Scientist: What surface does this minibinder cover on bacterial large ribosomal subunit protein uL22?

Target: MGQLRIKDKSQRDGYKPNQSIAILRYAHISPLKARLVLREIQGKDVGDALYLLAVIPKKAARIAEKVLKSVIANAEQKGLDLDRLYIKKAVADDGPILKKWIPRAHGRATMVRKRLSHITIVLEEKPEGKEEE

Starting binder: NRLFFFLKALLKELKALLKENKGSPYARAIIKYYFIILIAYRRMAKGKLSPKERKRVIKYYRKAKKLVKKIKREEQ

Computed backbone of the complex, before any changes:
Amino acid sequence: MGQLRIKDKSQRDGYKPNQSIAILRYAHISPLKARLVLREIQGKDVGDALYLLAVIPKKAARIAEKVLKSVIANAEQKGLDLDRLYIKKAVADDGPILKKWIPRAHGRATMVRKRLSHITIVLEEKPEGKEEE
Amino acid sequence: NRLFFFLKALLKELKALLKENKGSPYARAIIKYYFIILIAYRRMAKGKLSPKERKRVIKYYRKAKKLVKKIKREEQ
Repeated sequence: MGQLRIKDKSQRDGYKPNQSIAILRYAHISPLKARLVLREIQGKDVGDALYLLAVIPKKAARIAEKVLKSVIANAEQKGLDLDRLYIKKAVADDGPILKKWIPRAHGRATMVRKRLSHITIVLEEKPEGKEEE
Repeated sequence: NRLFFFLKALLKELKALLKENKGSPYARAIIKYYFIILIAYRRMAKGKLSPKERKRVIKYYRKAKKLVKKIKREEQ
């Protein structure tokens, strides 16, 4: 028998008791464009991240904002304190490629390839009280 | 439920303040508490809060009201 893949779900990022996760699969944004925006919110307080995404004039920021709002709502349902949440992890994974034909002049069409993304945001609750002196 | 209507009124206040304070140093805090209060409001619309949930919602309300009072004081 080969290697068994056994992972306790409770040990995964996003599923720990002090964490919340949201995943948007098949987002219509390239992973490269998504990662540029996601790196800007990595490690930030959820309020700072919401503000930053609101002011960035990019499609990837609108998509990331949607995911962030969803993961904050998930955190509330889980009973986490929304005041103490920060972005533990913000990543984009490569999704499938869509082939799309764009109509052109004179009855022609051009094939374009659009790589989709799977966007993951994990929030973590900071300990109550000060993080350090 | 009195807290529910307080949250609704506070959402209107925060939305108006955000429009007046675009680009100000307060915009970051307004956006944060607007969304936190919105989540609490929607949660209360769905059913009764546990005591722990109610304590958190009251804490959020107080912090957001303190922010609103601070901004309005500085606008005078």

Colleague: Its second and third helices cover a helical patch that includes the target's Leu50, Tyr51, Ile72 and Glu76, and a neighboring loop where Leu82 lies between Asp81 and Asp83. Nothing here is measured: all structures and effects on binding are computed predictions.

Scientist: The starting binder is our first reference. In its second helix, Ala27 rests against target Tyr51 and Arg43 against target Glu76. How would binding shift with A27P+R43Q?

Colleague: It would likely weaken sharply. Pro27 keeps the Tyr51 contact, but Gln43 hardly reaches Glu76, and binder Lys32 loses its salt bridge to target Asp83. Removing a positive charge beside an acid may hurt, as may proline in a helix; this design cannot separate them.

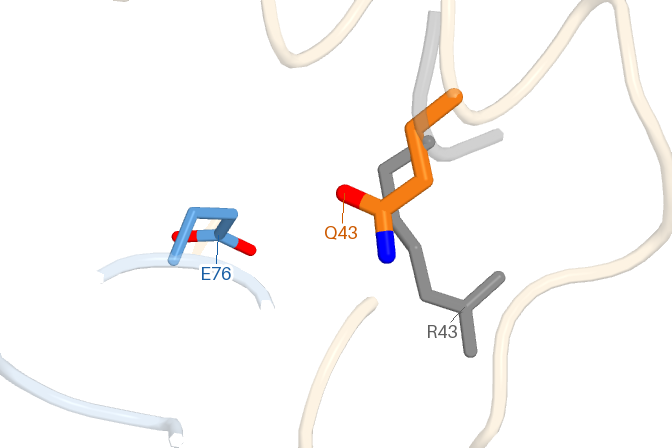
R43Q beside target Glu76, with the old side chain gray, the new one orange and target residues blue. Here and below, any dashes link polar atoms that lie close in one sampled model; the description keeps to bonds found in a majority of the models.

Scientist: Binder Phe35, in the second helix, touches target Leu50, Lys69 and Ile72. Does F35E raise, lower or preserve binding?

Colleague: It is predicted to lower it greatly, and the binder cannot be placed reliably. Perhaps this reference depends on the ring's nonpolar packing, which a charged glutamate replaces poorly.

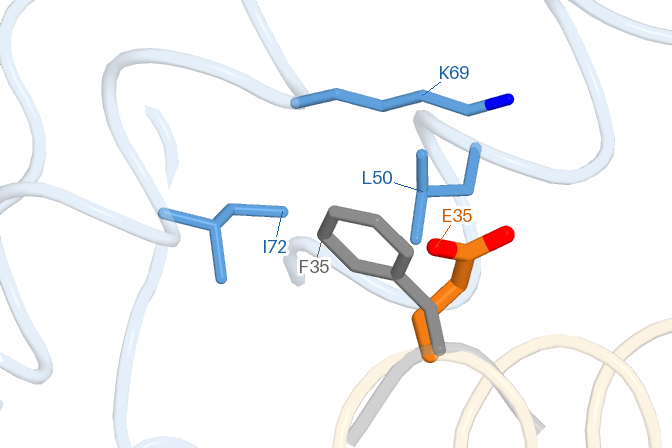
F35E laid onto the earlier design's pose, near target Leu50, Lys69 and Ile72.

Scientist: Binder Lys8, in the first helix, has no consistent target contact, while Glu53, in the third, sits near the like charge of target Glu76. Before I order K8R+E53R, does it hurt binding?

Colleague: No, it is predicted to help, and this becomes the reference. Arg53 hydrogen-bonds to the backbone of target Glu76 and Gln77, and binder Arg43 gains a salt bridge with Glu76. Arg8 still has no regular partner. Relief of charge repulsion is the likely reason, though neither change appears alone.

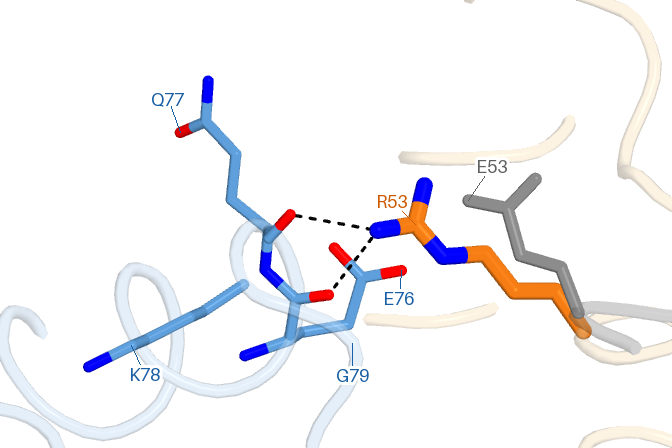
E53R with target Glu76, Gln77, Lys78 and Gly79.

Scientist: In the binder's third helix, Arg56 hydrogen-bonds to the backbone of target Gly79 and Leu80 and touches Asp81. Binder Tyr60 hydrogen-bonds to target Asp81 and the Leu82 backbone, and lies against Leu82 and Asp83. Verdict on R56N+Y60G?

Colleague: Strongly detrimental in the prediction, with no dependable bound arrangement. Both replacements shorten the reach toward the target loop, and glycine may also loosen the helix. Either could be responsible.

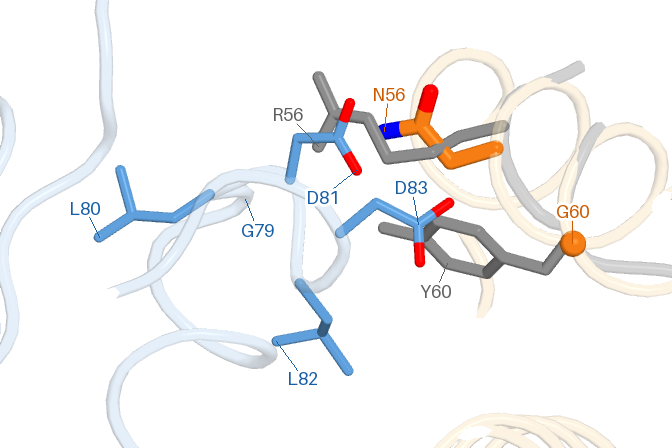
R56N+Y60G with the target loop from Gly79 to Asp83.

Scientist: Binder Arg28, early in the second helix, leans on target Tyr51. True or false: with R28P, the binder no longer binds as well as the reference.

Colleague: False; modelled binding improves, and the change is carried forward. Pro28 still meets Tyr51, and binder Lys32 gains contact with target Val46, although binder Ile39 leaves target Leu82. Proline is often tolerated near a helix's start, and its rigid ring may seat well against the tyrosine.

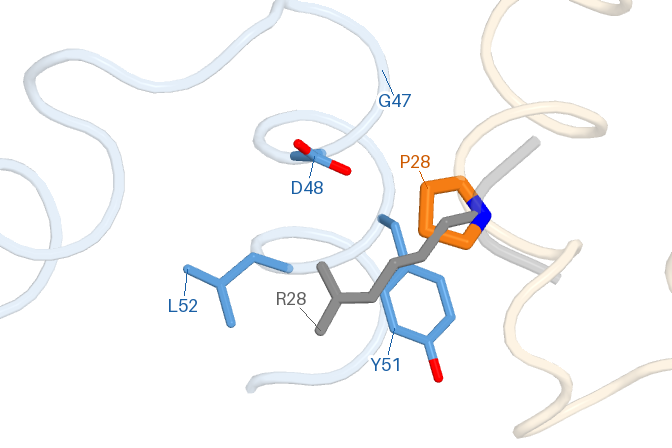
R28P with target Gly47, Asp48, Tyr51 and Leu52.

Scientist: Binder Pro28 now touches target Tyr51, and binder Arg43 forms a salt bridge with target Glu76. Would P28R+R43I leave binding unaffected?

Colleague: No, predicted binding drops steeply. Arg28 touches Tyr51 and pairs with target Asp48, while Ile43 touches Glu76 but cannot pair with its charge. Undoing the helpful proline probably costs something, and losing the arginine at 43 may add to that.

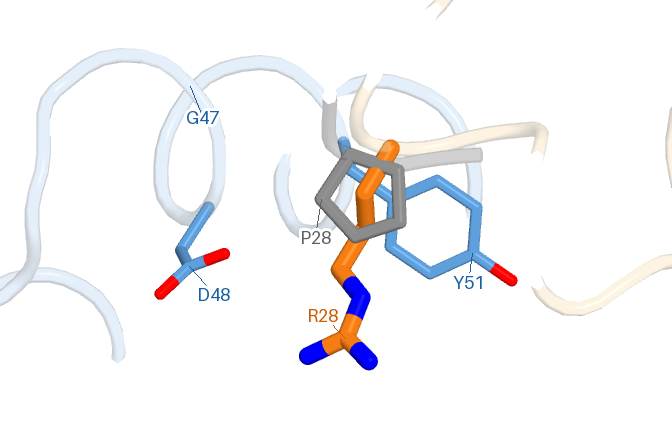
P28R with target Gly47, Asp48 and Tyr51.

Scientist: Binder Ile36, midway along the second helix, sits against target Leu82. How would binding shift with I36S?

Colleague: It would likely weaken a great deal. Ser36 only grazes Leu82, and binder Lys32 loses its salt bridge to target Asp45 and its hydrogen bond to the Asp83 backbone. A small polar side chain probably leaves the leucine poorly covered.

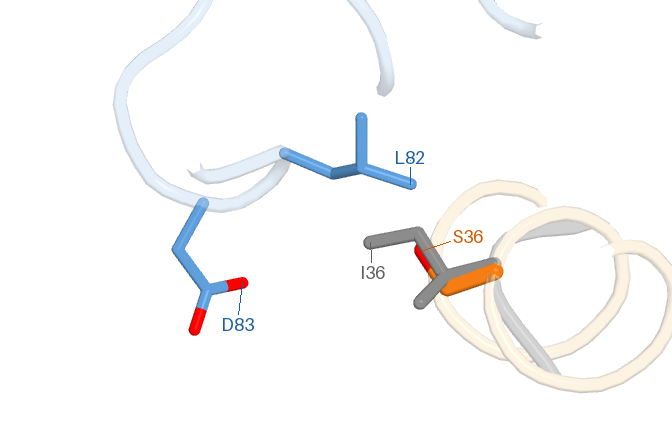
I36S with target Leu82 and Asp83.

Scientist: Binder Arg56 reaches the backbone of target Gly79 and Leu80 and rests on Asp81. Does R56T raise, lower or preserve binding?

Colleague: It lowers predicted binding substantially. Thr56 has no lasting target contact, and the salt bridge from binder Lys32 to target Asp83 disappears. Threonine seems too short to span the gap.

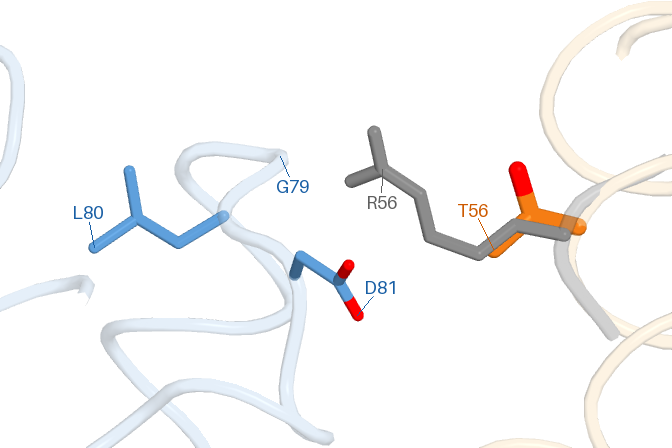
R56T with target Gly79, Leu80 and Asp81.

Scientist: In the binder's second helix, Tyr33 touches and hydrogen-bonds to target Asp83, and Ile39 lies against target Ile72 and Glu76. Does Y33K+I39Y hurt binding?

Colleague: Yes, computed binding suffers badly. Yet Lys33 forms a salt bridge with Asp83, and Tyr39 hydrogen-bonds to the target's Lys69 backbone while touching Ile72, Ala73 and Leu82. Binder Lys32 and Tyr60 lose packing against target Val46 and Leu82, respectively. Crowding is possible, but the contacts do not clearly explain so large a loss.

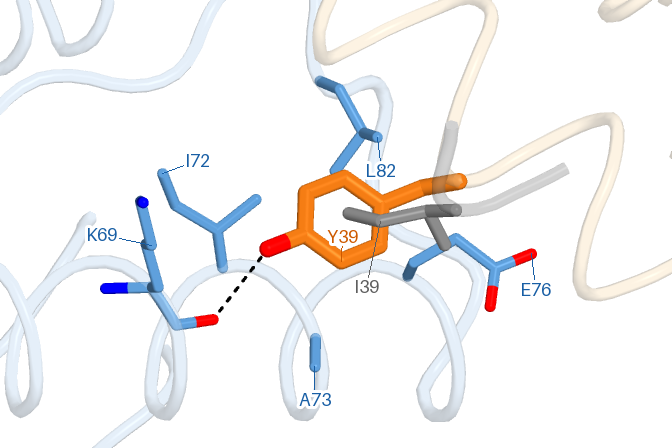
I39Y with target Lys69, Ile72, Ala73, Glu76 and Leu82.

Scientist: Take binder Arg56 again, with its hydrogen bonds to the target loop's backbone and its contact with Asp81. Verdict on R56M?

Colleague: Detrimental, as modelled. Met56 keeps the Asp81 contact but loses the hydrogen bonds. The penalty is milder than with threonine, suggesting that length recovers part of what arginine offers and that its charged tip matters too.

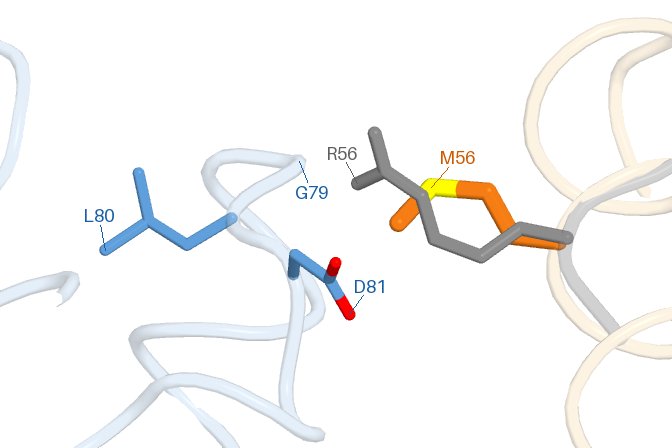
R56M with target Gly79, Leu80 and Asp81.

Scientist: Binder Lys32, in the second helix, forms salt bridges with target Asp45 and Asp83, hydrogen-bonds to the Asp83 backbone and touches Val46 and Gly47. True or false: with K32N, binding falls short of the reference.

Colleague: True, it is expected to bind far less well, and no trustworthy placement emerges. A short, neutral asparagine presumably cannot link those acidic side chains as lysine does.

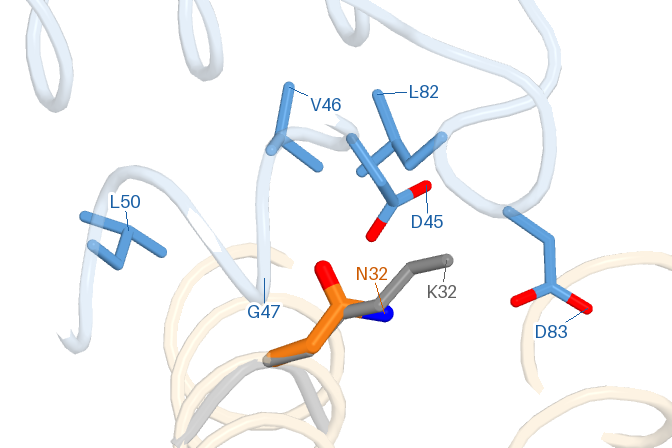
K32N laid onto the earlier design's pose, near target Asp45, Val46, Gly47 and Asp83.

Scientist: Binder Lys32 pairs with those same target aspartates, while Lys59, in the binder's third helix, has no stable target contact in this reference. Would K32S+K59R leave binding unaffected?

Colleague: No, modelled binding drops. The binder sits differently, with Ser32 against target Lys69 and Arg59 still lacking a consistent partner. That fits a role for Lys32 in positioning the binder, though the paired changes leave the cause uncertain.

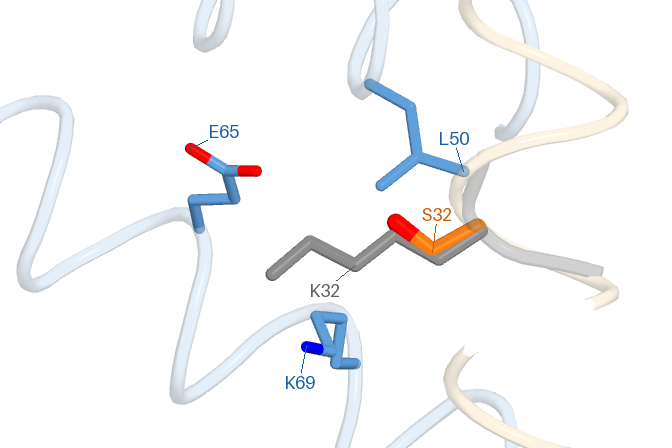
K32S with the old binder laid onto the new pose, near target Leu50, Glu65 and Lys69.

Scientist: Binder Tyr60 hydrogen-bonds to target Asp81 and the Leu82 backbone, and also rests on Leu82. How would binding shift with Y60F?

Colleague: It would likely weaken. Phe60 lies against target Leu82 and Asp83 but has no hydroxyl for those hydrogen bonds. Binder Arg56 also loses its bonds to the loop backbone, so the hydroxyl may help align this part of the interface.

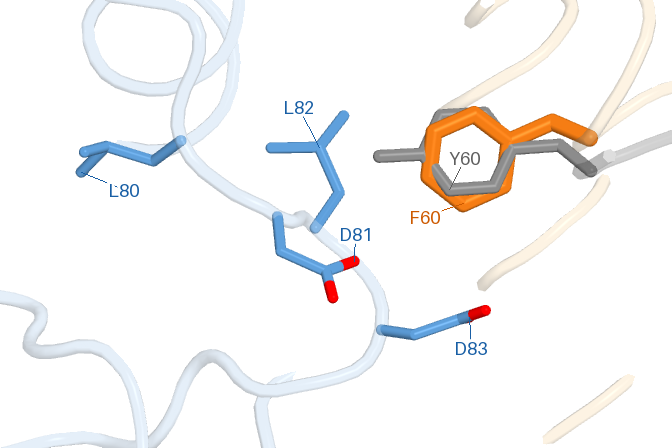
Y60F with target Leu80, Asp81, Leu82 and Asp83.

Scientist: In the current reference, binder Phe35 touches target Leu50, Lys69 and Ile72. Does F35E raise, lower or preserve binding?

Colleague: It raises predicted binding, and this becomes the reference. Glu35 keeps contact with Leu50 and Lys69, and binder Ile39 and Arg43 now reach target Ala73, though binder Lys32 loses its bridge to target Asp45. Glutamate may suit the nearby lysine, but no salt bridge appears. The same change is strongly unfavorable in the starting binder, so K8R+R28P+E53R may together hold the binder well enough to make the ring dispensable.

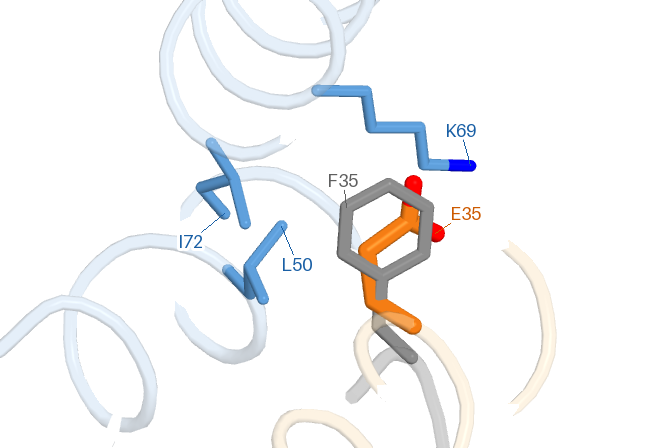
F35E with target Leu50, Lys69 and Ile72.

Scientist: Binder Tyr60 now hydrogen-bonds to the target's Leu82 backbone and lies against Leu82 and Asp83. Before Y60H goes on the order sheet, does it hurt binding?

Colleague: Yes, binding is predicted to suffer. His60 only brushes target Asp81, Leu82 and Asp83, and binder Arg43 loses its bond to the target's Ala73 backbone. The smaller ring probably cannot reach the loop as tyrosine does.

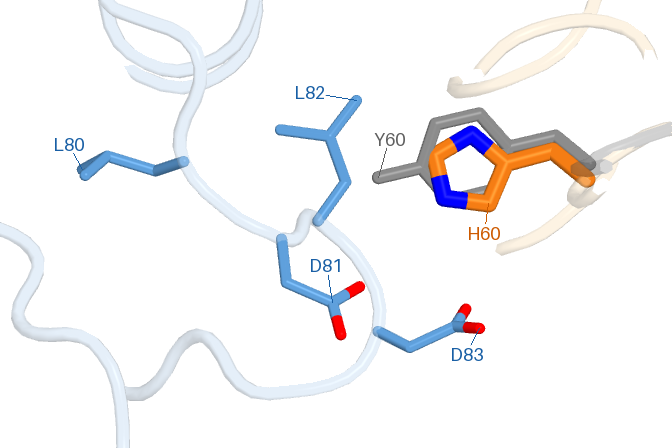
Y60H with target Leu80, Asp81, Leu82 and Asp83.

Scientist: Binder Glu35 touches target Leu50 and Lys69, and binder Tyr60 meets target Leu82 and Asp83. Verdict on E35Q+Y60W?

Colleague: Detrimental, by the prediction. Gln35 keeps the same neighbors, while Trp60 touches target Asp81 and Leu82 and hydrogen-bonds to Asp81 in place of the Leu82 backbone. Either the lost charge or the bulkier ring could account for the decline.

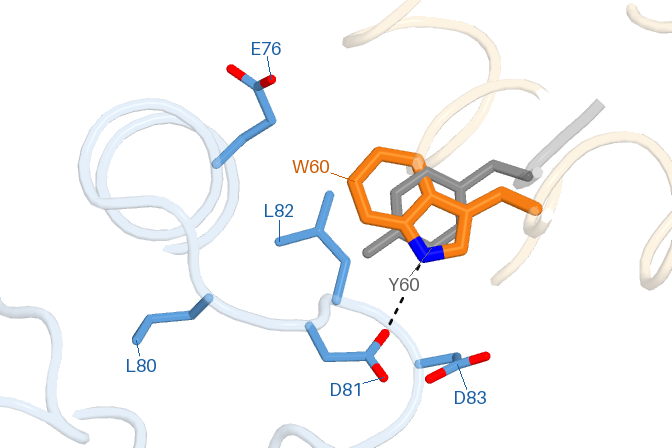
Y60W with target Glu76 and Leu80 through Asp83.

Scientist: Binder Val57, in the third helix, makes no persistent target contact. True or false: with V57A, the binder no longer binds as well as the reference.

Colleague: False; it is expected to bind about as well. Ala57 likewise has no regular target partner, which probably explains the tolerance. The reference keeps valine.

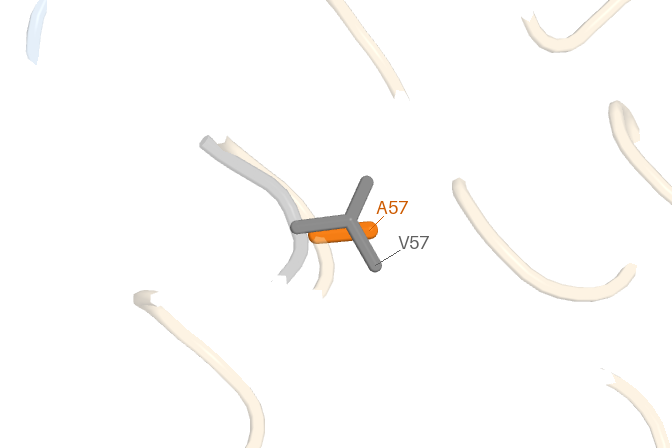
V57A, with no target residue close enough to draw.

Scientist: Binder Arg43 and Arg53 each form a salt bridge with target Glu76 and a hydrogen bond with Gln77, and Arg43 also bonds to the target's Ala73 backbone. Would R43Y+R53H leave binding unaffected?

Colleague: No, computed binding falls sharply, and the binder's position becomes uncertain. Tyrosine and a mostly neutral histidine probably cannot supply the positive charge that suits Glu76, though their separate effects are unknown.

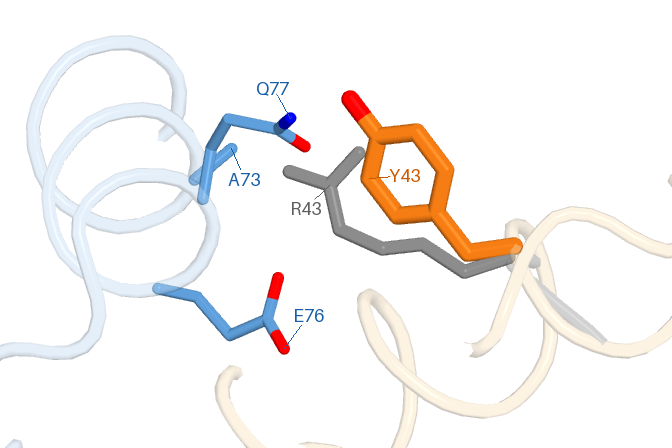
R43Y laid onto the earlier design's pose, near target Ala73, Glu76 and Gln77.

Scientist: Which design comes out best overall?

Colleague: The one carrying K8R+R28P+F35E+E53R. It is predicted to bind far better than the starting binder, and its interface is modelled with confidence.

Final binder: NRLFFFLRALLKELKALLKENKGSPYAPAIIKYYEIILIAYRRMAKGKLSPKRRKRVIKYYRKAKKLVKKIKREEQ

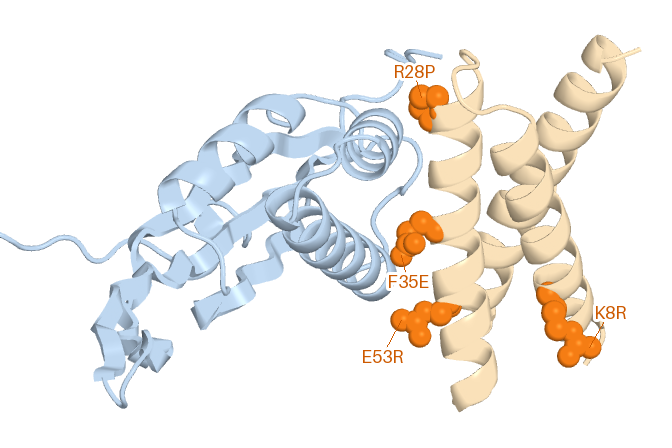
The whole final complex, with the target pale blue, the binder pale orange and side chains that differ from the start as orange spheres.

Scientist: So what does this target want from a binder?

Colleague: The predictions favor a nonpolar center bordered by long, positive side chains. Binder Ile31, Ile36 and Ile39 cover target Leu50, Leu82 and Ile72, respectively, and binder Pro28 sits against target Tyr51. In the final design, binder arginines at 43, 53 and 56 surround target Glu76, while binder Lys32, Lys63 and Tyr33 engage target Asp83. Binder position 60 favors tyrosine, apparently for combining ring packing with a hydrogen bond to the target loop's backbone.

They argue against shortening binder Lys32, Ile36 or Arg56 and, on the evidence of paired changes, against placing an acid or removing arginines near target Glu76. Glutamate at binder position 35 is favored only with the other retained changes present, so a side chain has to be judged in the design that will carry it.